# Fitting a minibinder to an ABM domain-containing protein

How does a small protein grip a surface where oily side chains lie beside charged ones? Covering the first is usually favorable, while taking water from the second carries a cost. Our target, an ABM domain-containing protein, poses this problem at a largely helical site.

The target sequence is: MIMRIFQVVTKQGKEEEFGRFFTQKAIPMMKGTKGILQVLPGAPRPESPREFSFVMVWEDLDALKAFAGEDYASPHIDPAEADLVETRSIRHYELAEA

The 86-residue starting minibinder is: SELLRELRRLLREIERELEAAKTERNPPFGGFFVRFMVMQANHARELLRQAEEGGVDEREVERLIEAMREAIRYYREAKEEARRAQ

Structure prediction before any mutation:
């Protein structure tokens, strides 16, 4: 199982627009998708109002690659998203035994 | 069954959207929507295969149908919003 931690810091003043996408589209679609075993969405705290995250557990690497492509580890920001996103961070881990 | 017919219809609709996405300009987060629709199409094909073998979970089909409808709606809304912003 693959843990994927995705973090975004939005551009100043873009928090609400990104937040609408986050809440209304991204979370529901992730929760409804086979291959994603768990989603822990992180909305901003007041002290960090531009910071969003997803912690995801993927069933296997094939499911993750179907979502993110072969270049799944790249934090590439699509040009169409550049007006909303200041920074992006993506990290992957093997889910450790508890 | 009516569920399987609807699943096939939505699969074809998603396949058309995925084909169009190869040549259309993406809206903001368009790649996100496309990736989930690919996963939904793969899931739909698997459920249809199971149905041919006589063993599909109809509740899973219903949940996927709803998810596919929402994904198509979200993607089309994003495209319409992007057109209005231009």
């Amino acid at each position: 199982m693959i843990m994927r931690i995705f973090q975004v810091v939005t551009k100043q003043g873009k928090e609400e627009e990104f937040g609408r996408f986050f809440t209304q589209k991204a979370i529901p679609m992730m929760k409804g998708t086979k291959g994603i075993l768990q989603v822990l969405p992180g909305a901003p705290r007041p002290e960090s109002p531009r910071e969003f995250s997803f912690v995801m557990v993927w069933e296997d690497l094939d499911a993750l690659k179907a979502f993110a492509g072969e270049d799944y580890a790249s934090p590439h920001i699509d040009p169409a998203e550049a007006d909303l996103v200041e920074t992006r961070s993506i990290r992957h881990y093997e889910l450790a035994e508890a | 069954s009516e569920l399987l017919r609807e699943l096939r219809r939505l699969l074809r609709e998603i396949e058309r959207e995925l084909e169009a996405a190869k040549t259309e300009r993406n809206p903001p987060f368009g790649g996100f929507f496309v990736r989930f629709m690919v996963m939904q199409a793969n899931h739909a094909r698997e459920l249809l295969r199971q149905a041919e073998e006589g063993g599909v979970d109809e509740r899973e089909v219903e949940r996927l149908i709803e998810a596919m409808r929402e994904a198509i709606r979200y993607y089309r809304e994003a495209k319409e919003e992007a057109r209005r912003a231009q």

Every structure and outcome here is computed, with nothing measured in the laboratory. Each round edits the current lead, the best design so far, and is compared with it. Edits carry forward only when their variant takes the lead.

## 1. F29R and E60Y

Binder Phe29, in a loop, rests against target Phe18, Phe21, Glu81 and Leu84, while Glu60, in binder helix 3, forms a salt bridge with target Lys34. What would you expect F29R with E60Y to do to binding?

They are predicted to weaken it, and no reliable bound arrangement emerges. Placing a charge in an oily patch and removing a salt bridge could both contribute.

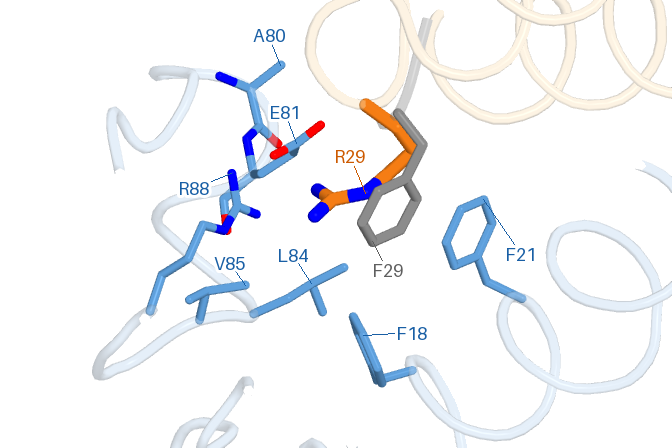
F29R, overlaid on the earlier pose, with the old side chain gray, the new one orange and target residues including Phe18, Phe21 and Leu84 blue. Only one of the repeated predictions is pictured each time, with dashes for its possible hydrogen bonds; some don't hold up in repeat predictions, and the text doesn't count them.

## 2. F33D and R35Q

In binder helix 2, Phe33 touches target Phe21, Lys25 and Met29, and Arg35 lies against target Phe67, hydrogen bonding to its backbone. Could F33D with R35Q boost binding?

No, predicted binding falls, and the binder's placement becomes uncertain. Aspartate probably suits these greasy neighbors poorly, though the shorter glutamine may share the blame.

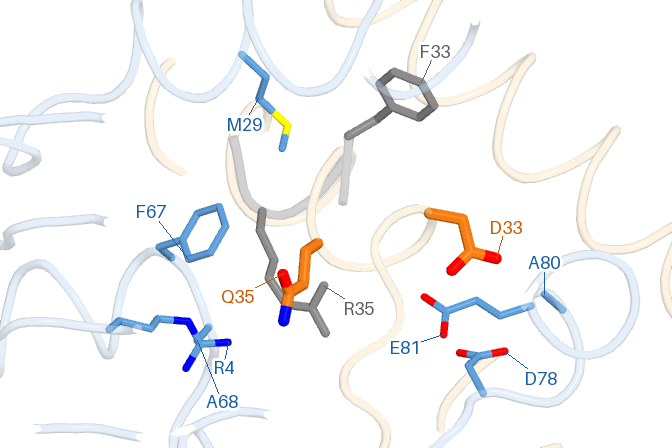
R35Q and F33D, with target residues including Met29, Phe67 and Ala68.

## 3. F33H

Does F33H alone, changing the binder's ring against target Phe21, Lys25 and Met29, make it stick better?

No, modelled binding is worse. There is no dependable complex to inspect, but histidine may be too small and polar for this patch.

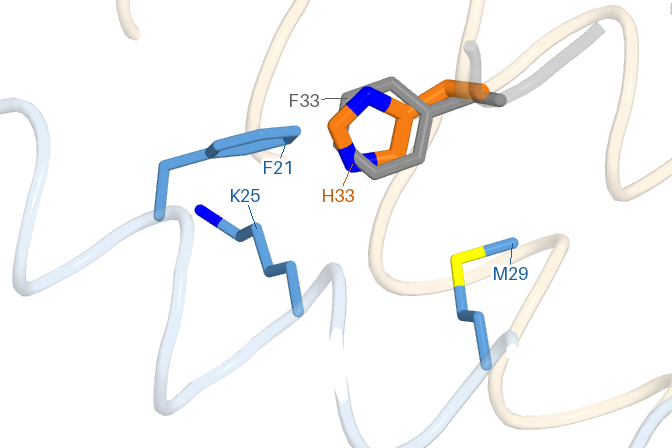
F33H, overlaid on the earlier pose, with target Phe21, Lys25 and Met29.

## 4. F36H

Phe36, in binder helix 2, contacts target Met29, Met30, Thr33, Ile36 and Phe67. Should the F36H variant keep, gain or lose binding?

It is expected to gain, and becomes the current lead. The histidine still touches target Met29 and Phe67, and adds hydrogen bonds to target Thr33 and the Met29 backbone. A ring that satisfies polar groups while packing plausibly fits better here. Elsewhere, binder Glu77 gains a salt bridge to target Lys25, while binder Glu60 loses its own.

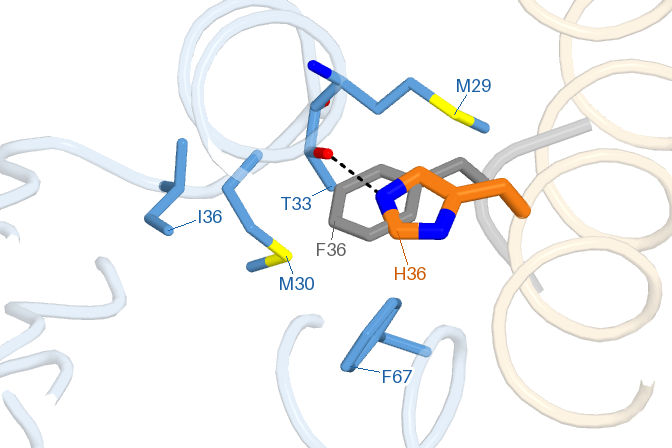
F36H among target Met29, Met30, Thr33, Ile36 and Phe67.

## 5. Y74Q

Tyr74, in binder helix 3, lies across target Lys25, Pro28 and Met29. What, if anything, will Y74Q do?

It greatly weakens predicted binding, leaving no trustworthy pose. Flexible, polar glutamine probably cannot replace the ring's broad face.

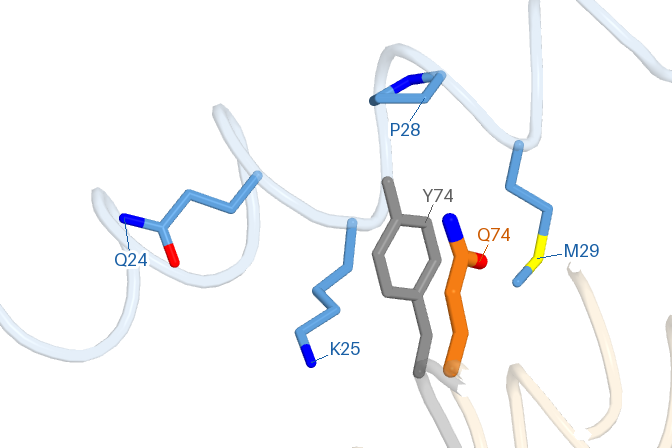
Y74Q beside target Gln24, Lys25, Pro28 and Met29.

## 6. E70M and Y74W

Binder Glu70 grazes target Pro28 and Met29, one turn from where binder Tyr74 covers them and target Lys25. Could E70M with Y74W tighten the grip?

No, computed binding declines. Tryptophan keeps tyrosine's partners, while methionine finds no lasting contact. Binder Arg35 leaves target Ala68, and binder Glu81 loses a salt bridge to target Lys25. The larger ring may shift the fit, but either edit could be responsible.

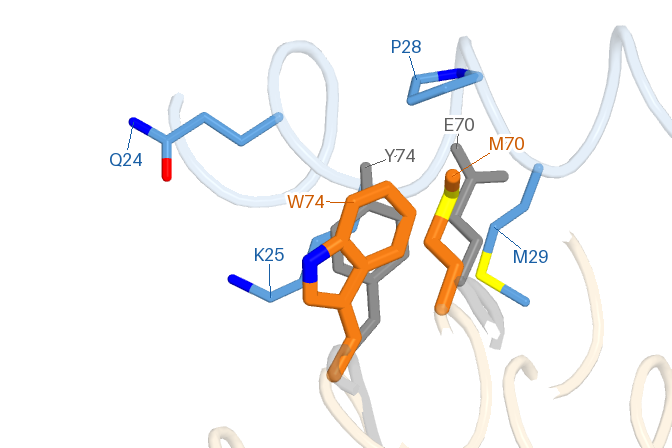
Y74W and E70M near target Lys25, Pro28 and Met29.

## 7. A78D

Ala78, in binder helix 3, has no consistent contact with the target. Does A78D help the binder stick?

Yes, predicted binding improves, and A78D joins F36H in the current lead. The aspartate only brushes target Lys25, and some contacts elsewhere disappear, so the contacts do not explain the gain. Attraction between opposite charges is one possibility.

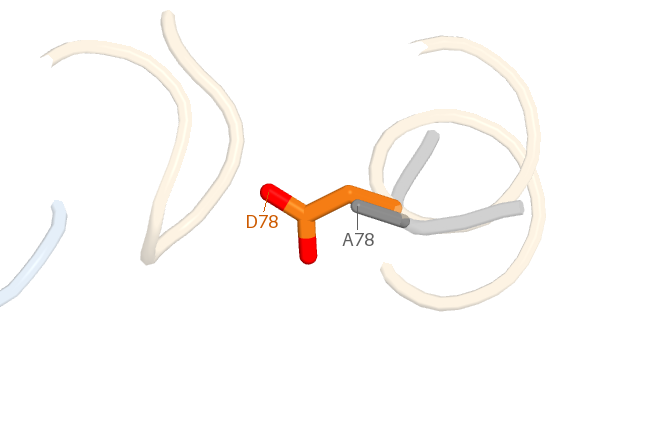
A78D, with no target residue close enough to be drawn.

## 8. F33H in a new background

Binder Phe33 still meets target Phe21, Lys25 and Met29. With F36H and A78D in place, would F33H keep, gain or lose binding?

It is again predicted to lose. Histidine retains target Phe21 and Met29 but lets go of Lys25, and nearby contacts rearrange. The substitution that helps at binder position 36 probably lacks a suitable polar partner here.

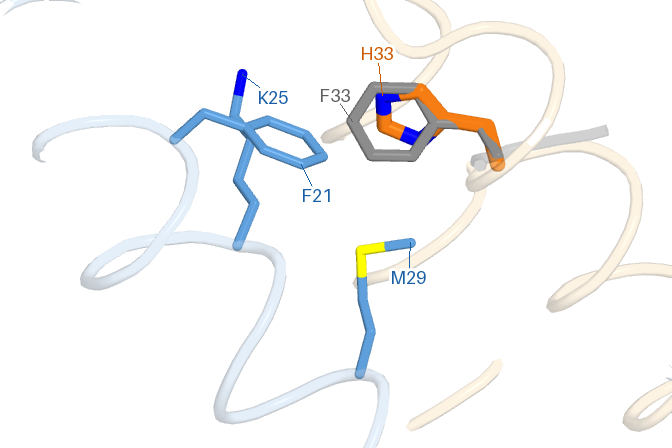
F33H beside target Phe21, Lys25 and Met29.

## 9. H36F and Y74A

Binder His36 touches target Met29 and Phe67 and hydrogen bonds to Thr33. Binder Tyr74 covers target Lys25 and Met29 and hydrogen bonds to the Gln24 backbone. What do you expect from H36F with Y74A?

Modelled binding drops sharply. Phenylalanine recovers its earlier packing without the hydrogen bond, and alanine reaches only target Lys25. Rounds 4 and 5 suggest that both edits cost something.

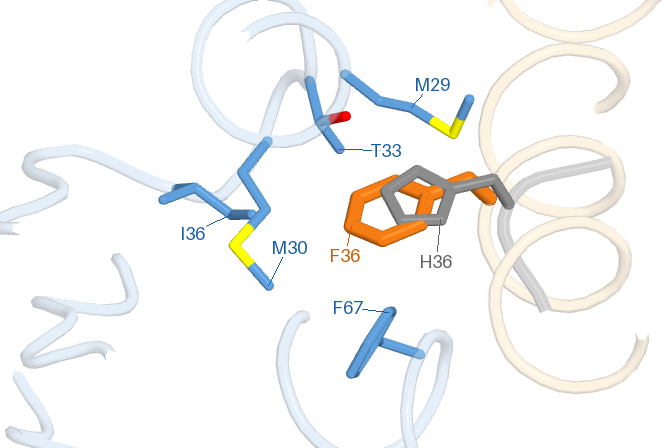
H36F among target Met29, Met30, Thr33, Ile36 and Phe67.

## 10. F33V and H43F

In binder helix 2, His43 leans on target Lys34, and Phe33 on target Phe21, Lys25 and Met29. Could F33V with H43F strengthen binding?

No, the prediction is far worse, with no settled complex. Valine may lack the reach of a ring and is less comfortable in helices, but its effect cannot be separated from that of H43F.

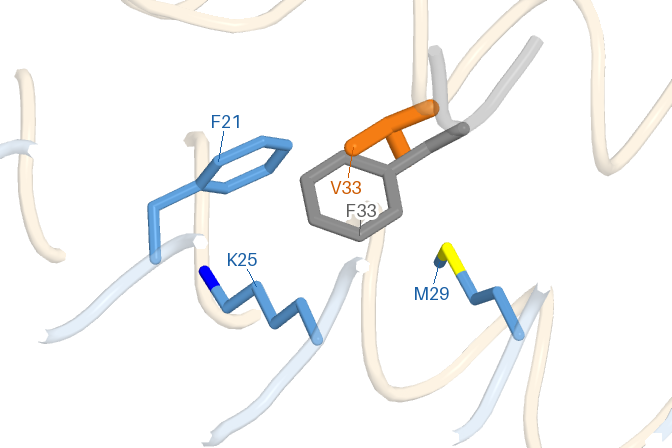
F33V beside target Phe21, Lys25 and Met29.

## 11. F29L and R35L

Binder Phe29 nestles against target Phe18, Phe21 and Leu84, and binder Arg35 against target Phe67 and Ala68. Do F29L and R35L give a better hold?

No, predicted binding is much weaker, and the docking is unreliable. Leucine is hydrophobic, but may reproduce neither the flat ring nor arginine's length.

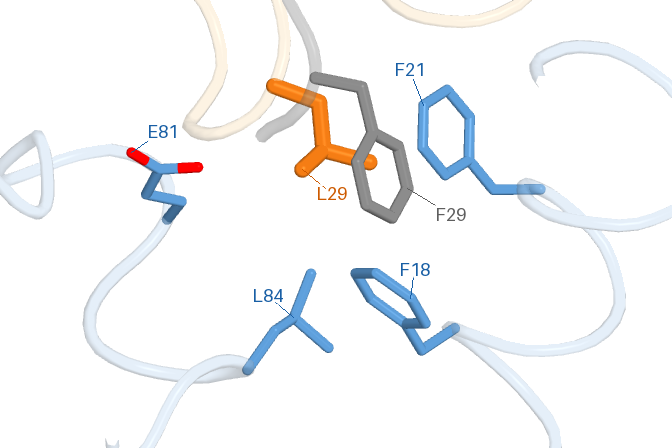
F29L, overlaid on the earlier pose, with target Phe18, Phe21, Glu81 and Leu84.

## 12. F32V and R35L

In binder helix 2, Phe32 sits among target Phe21, Ala26, Met29 and Met30, while binder Arg35 meets target Phe67 and Ala68. Would F32V with R35L keep, gain or lose binding?

A large loss is predicted, without a convincing pose. Valine could leave a hydrophobic hollow unfilled, though this pair cannot tell us which edit matters.

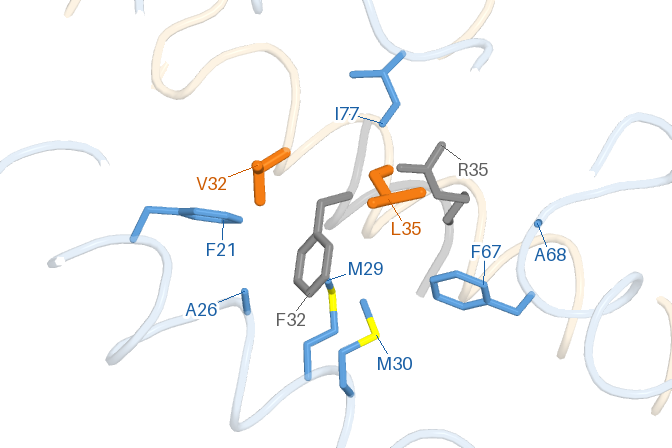
F32V and R35L, with target residues including Phe21, Met29 and Phe67.

## 13. R35M

What might R35M alone do, given that binder Arg35 rests on target Phe67 and Ala68?

Computed binding falls steeply, and the binder has no clear placement. A long, oily chain appears insufficient, so arginine's flat, charged tip may matter, perhaps by engaging the target's ring or backbone.

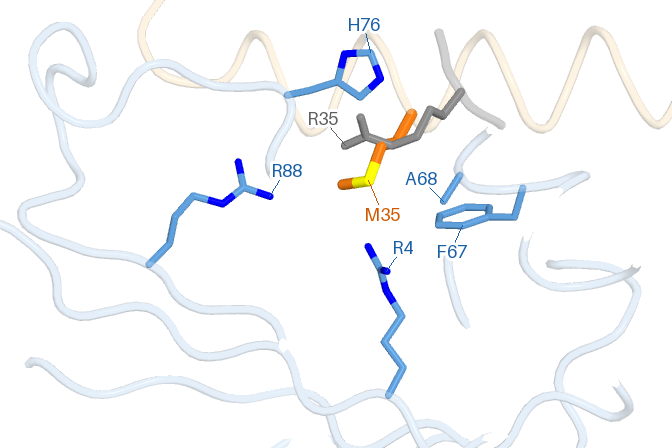
R35M, with target residues including Phe67 and Ala68.

## 14. F32V

Return to binder Phe32, amid target Phe21, Ala26, Met29 and Met30. Could F32V by itself boost binding?

No, it is expected to reduce binding severely, again with no credible complex. This edit is damaging even without R35L, probably because valine cannot fill the ring's space.

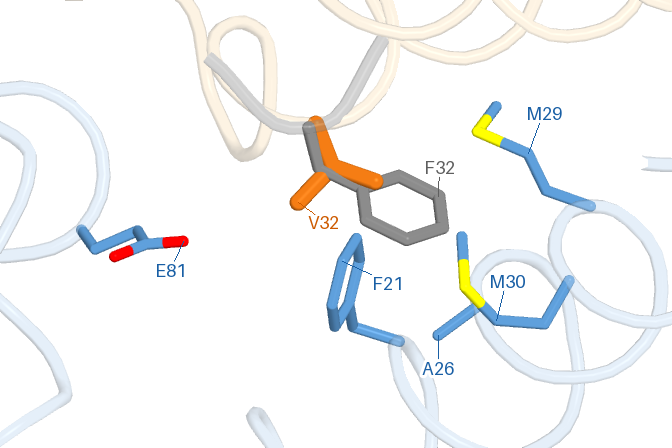
F32V, with target residues including Phe21, Ala26, Met29 and Met30.

## 15. P28Y

Pro28, in the binder's loop, touches target Leu84. Does P28Y make the binder stick better?

No, modelled binding is far worse. Tyrosine hydrogen bonds to target Glu17 but gives up the Leu84 contact. That bond probably cannot repay the loss of proline's packing and its restraint on the loop.

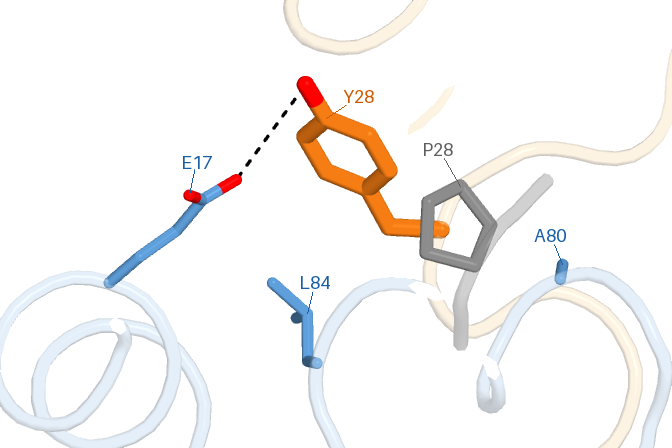
P28Y near target Glu17, Ala80 and Leu84.

## 16. F33Y and M39A

In binder helix 2, Phe33 contacts target Phe21, Lys25 and Met29, and Met39 contacts target Thr33, Lys34, Ala66 and Phe67. Will F33Y with M39A keep, gain or lose binding?

A large gain is predicted, and both edits enter the current lead. Tyrosine holds target Phe21 and Met29, while alanine merely skims target Ala66 and Phe67. Binder Asp78 now forms a salt bridge with target Lys25, and binder Glu70 settles against target Pro28. The helices may seat better, but neither edit can be credited alone.

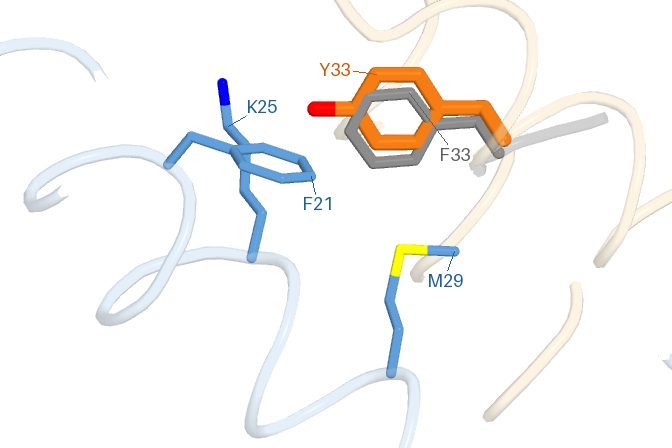
F33Y beside target Phe21, Lys25 and Met29.

## 17. D78G

With binder Asp78 paired to target Lys25, what would you expect of D78G?

Predicted binding weakens greatly. Glycine scarcely reaches the lysine, which pairs with binder Glu81 instead, and packing against target Pro28, Phe67 and Leu84 diminishes. Both the missing charge and glycine's tendency to loosen helices may contribute.

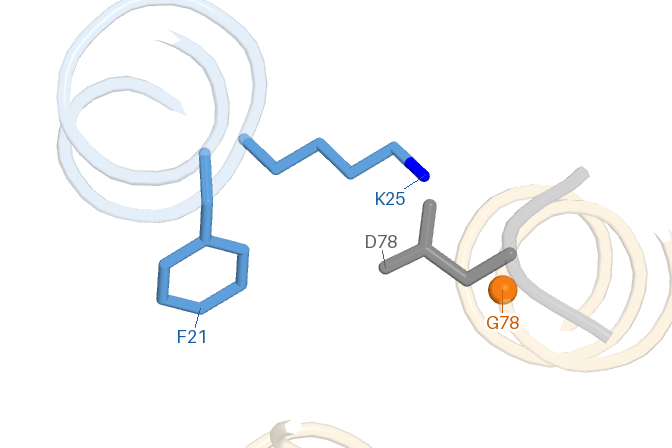
D78G with target Phe21 and Lys25.

## 18. N26L and Y74F

Asn26, in the binder's loop, grazes target Ala80. Binder Tyr74 covers target Lys25, Pro28 and Met29 and hydrogen bonds to the Gln24 backbone. Could N26L with Y74F improve binding?

Yes, computed binding improves, and both edits are kept. Phenylalanine preserves the packing without the hydroxyl, and leucine likewise only grazes target Ala80. Binder His36 loses its hydrogen bond to target Thr33. Both hydrogen bonds therefore seem dispensable here, but the contacts leave the gain unexplained.

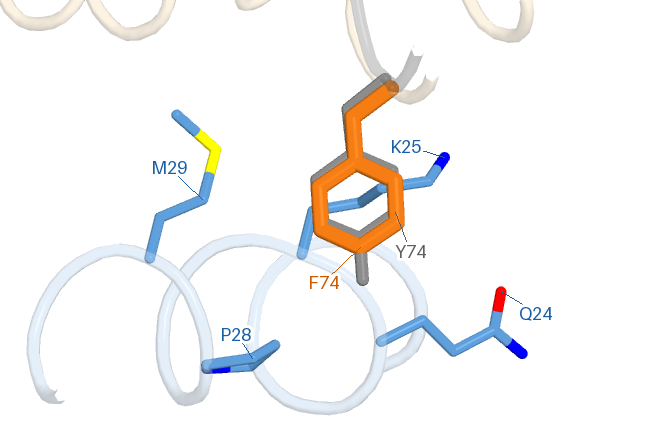
Y74F beside target Gln24, Lys25, Pro28 and Met29.

## What this target wants from a binder

The best design overall carries N26L, F33Y, F36H, M39A, Y74F and A78D, and is predicted to bind far better than the start.

Its sequence is: SELLRELRRLLREIERELEAAKTERLPPFGGFYVRHMVAQANHARELLRQAEEGGVDEREVERLIEAMREAIRFYREDKEEARRAQ

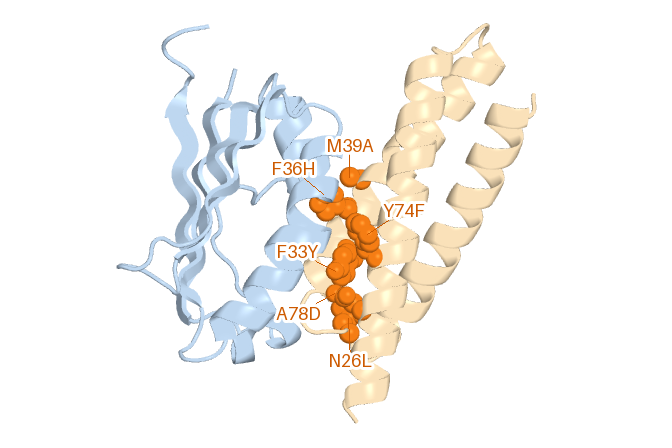
The final complex, with the target pale blue, the binder pale orange and side chains that differ from the start as orange spheres.

The predictions favor six-membered aromatic rings over the patch around target Phe21 and Met29: phenylalanine at binder positions 29 and 32, and phenylalanine or tyrosine at 33 and 74. The case for position 29 rests only on paired edits.

Around these rings, they favor the binder's Pro28, Arg35 and His36, with acidic residues at 77 and especially 78 facing target Lys25. Binder Ala39 and Leu26 belong to favorable pairs, though their separate worth is unknown.

The predictions argue against making the aromatic positions small or strongly polar, replacing the arginine with an uncharged chain, or putting glycine at binder position 78. They also caution against trading the loop proline's packing for a new hydrogen bond.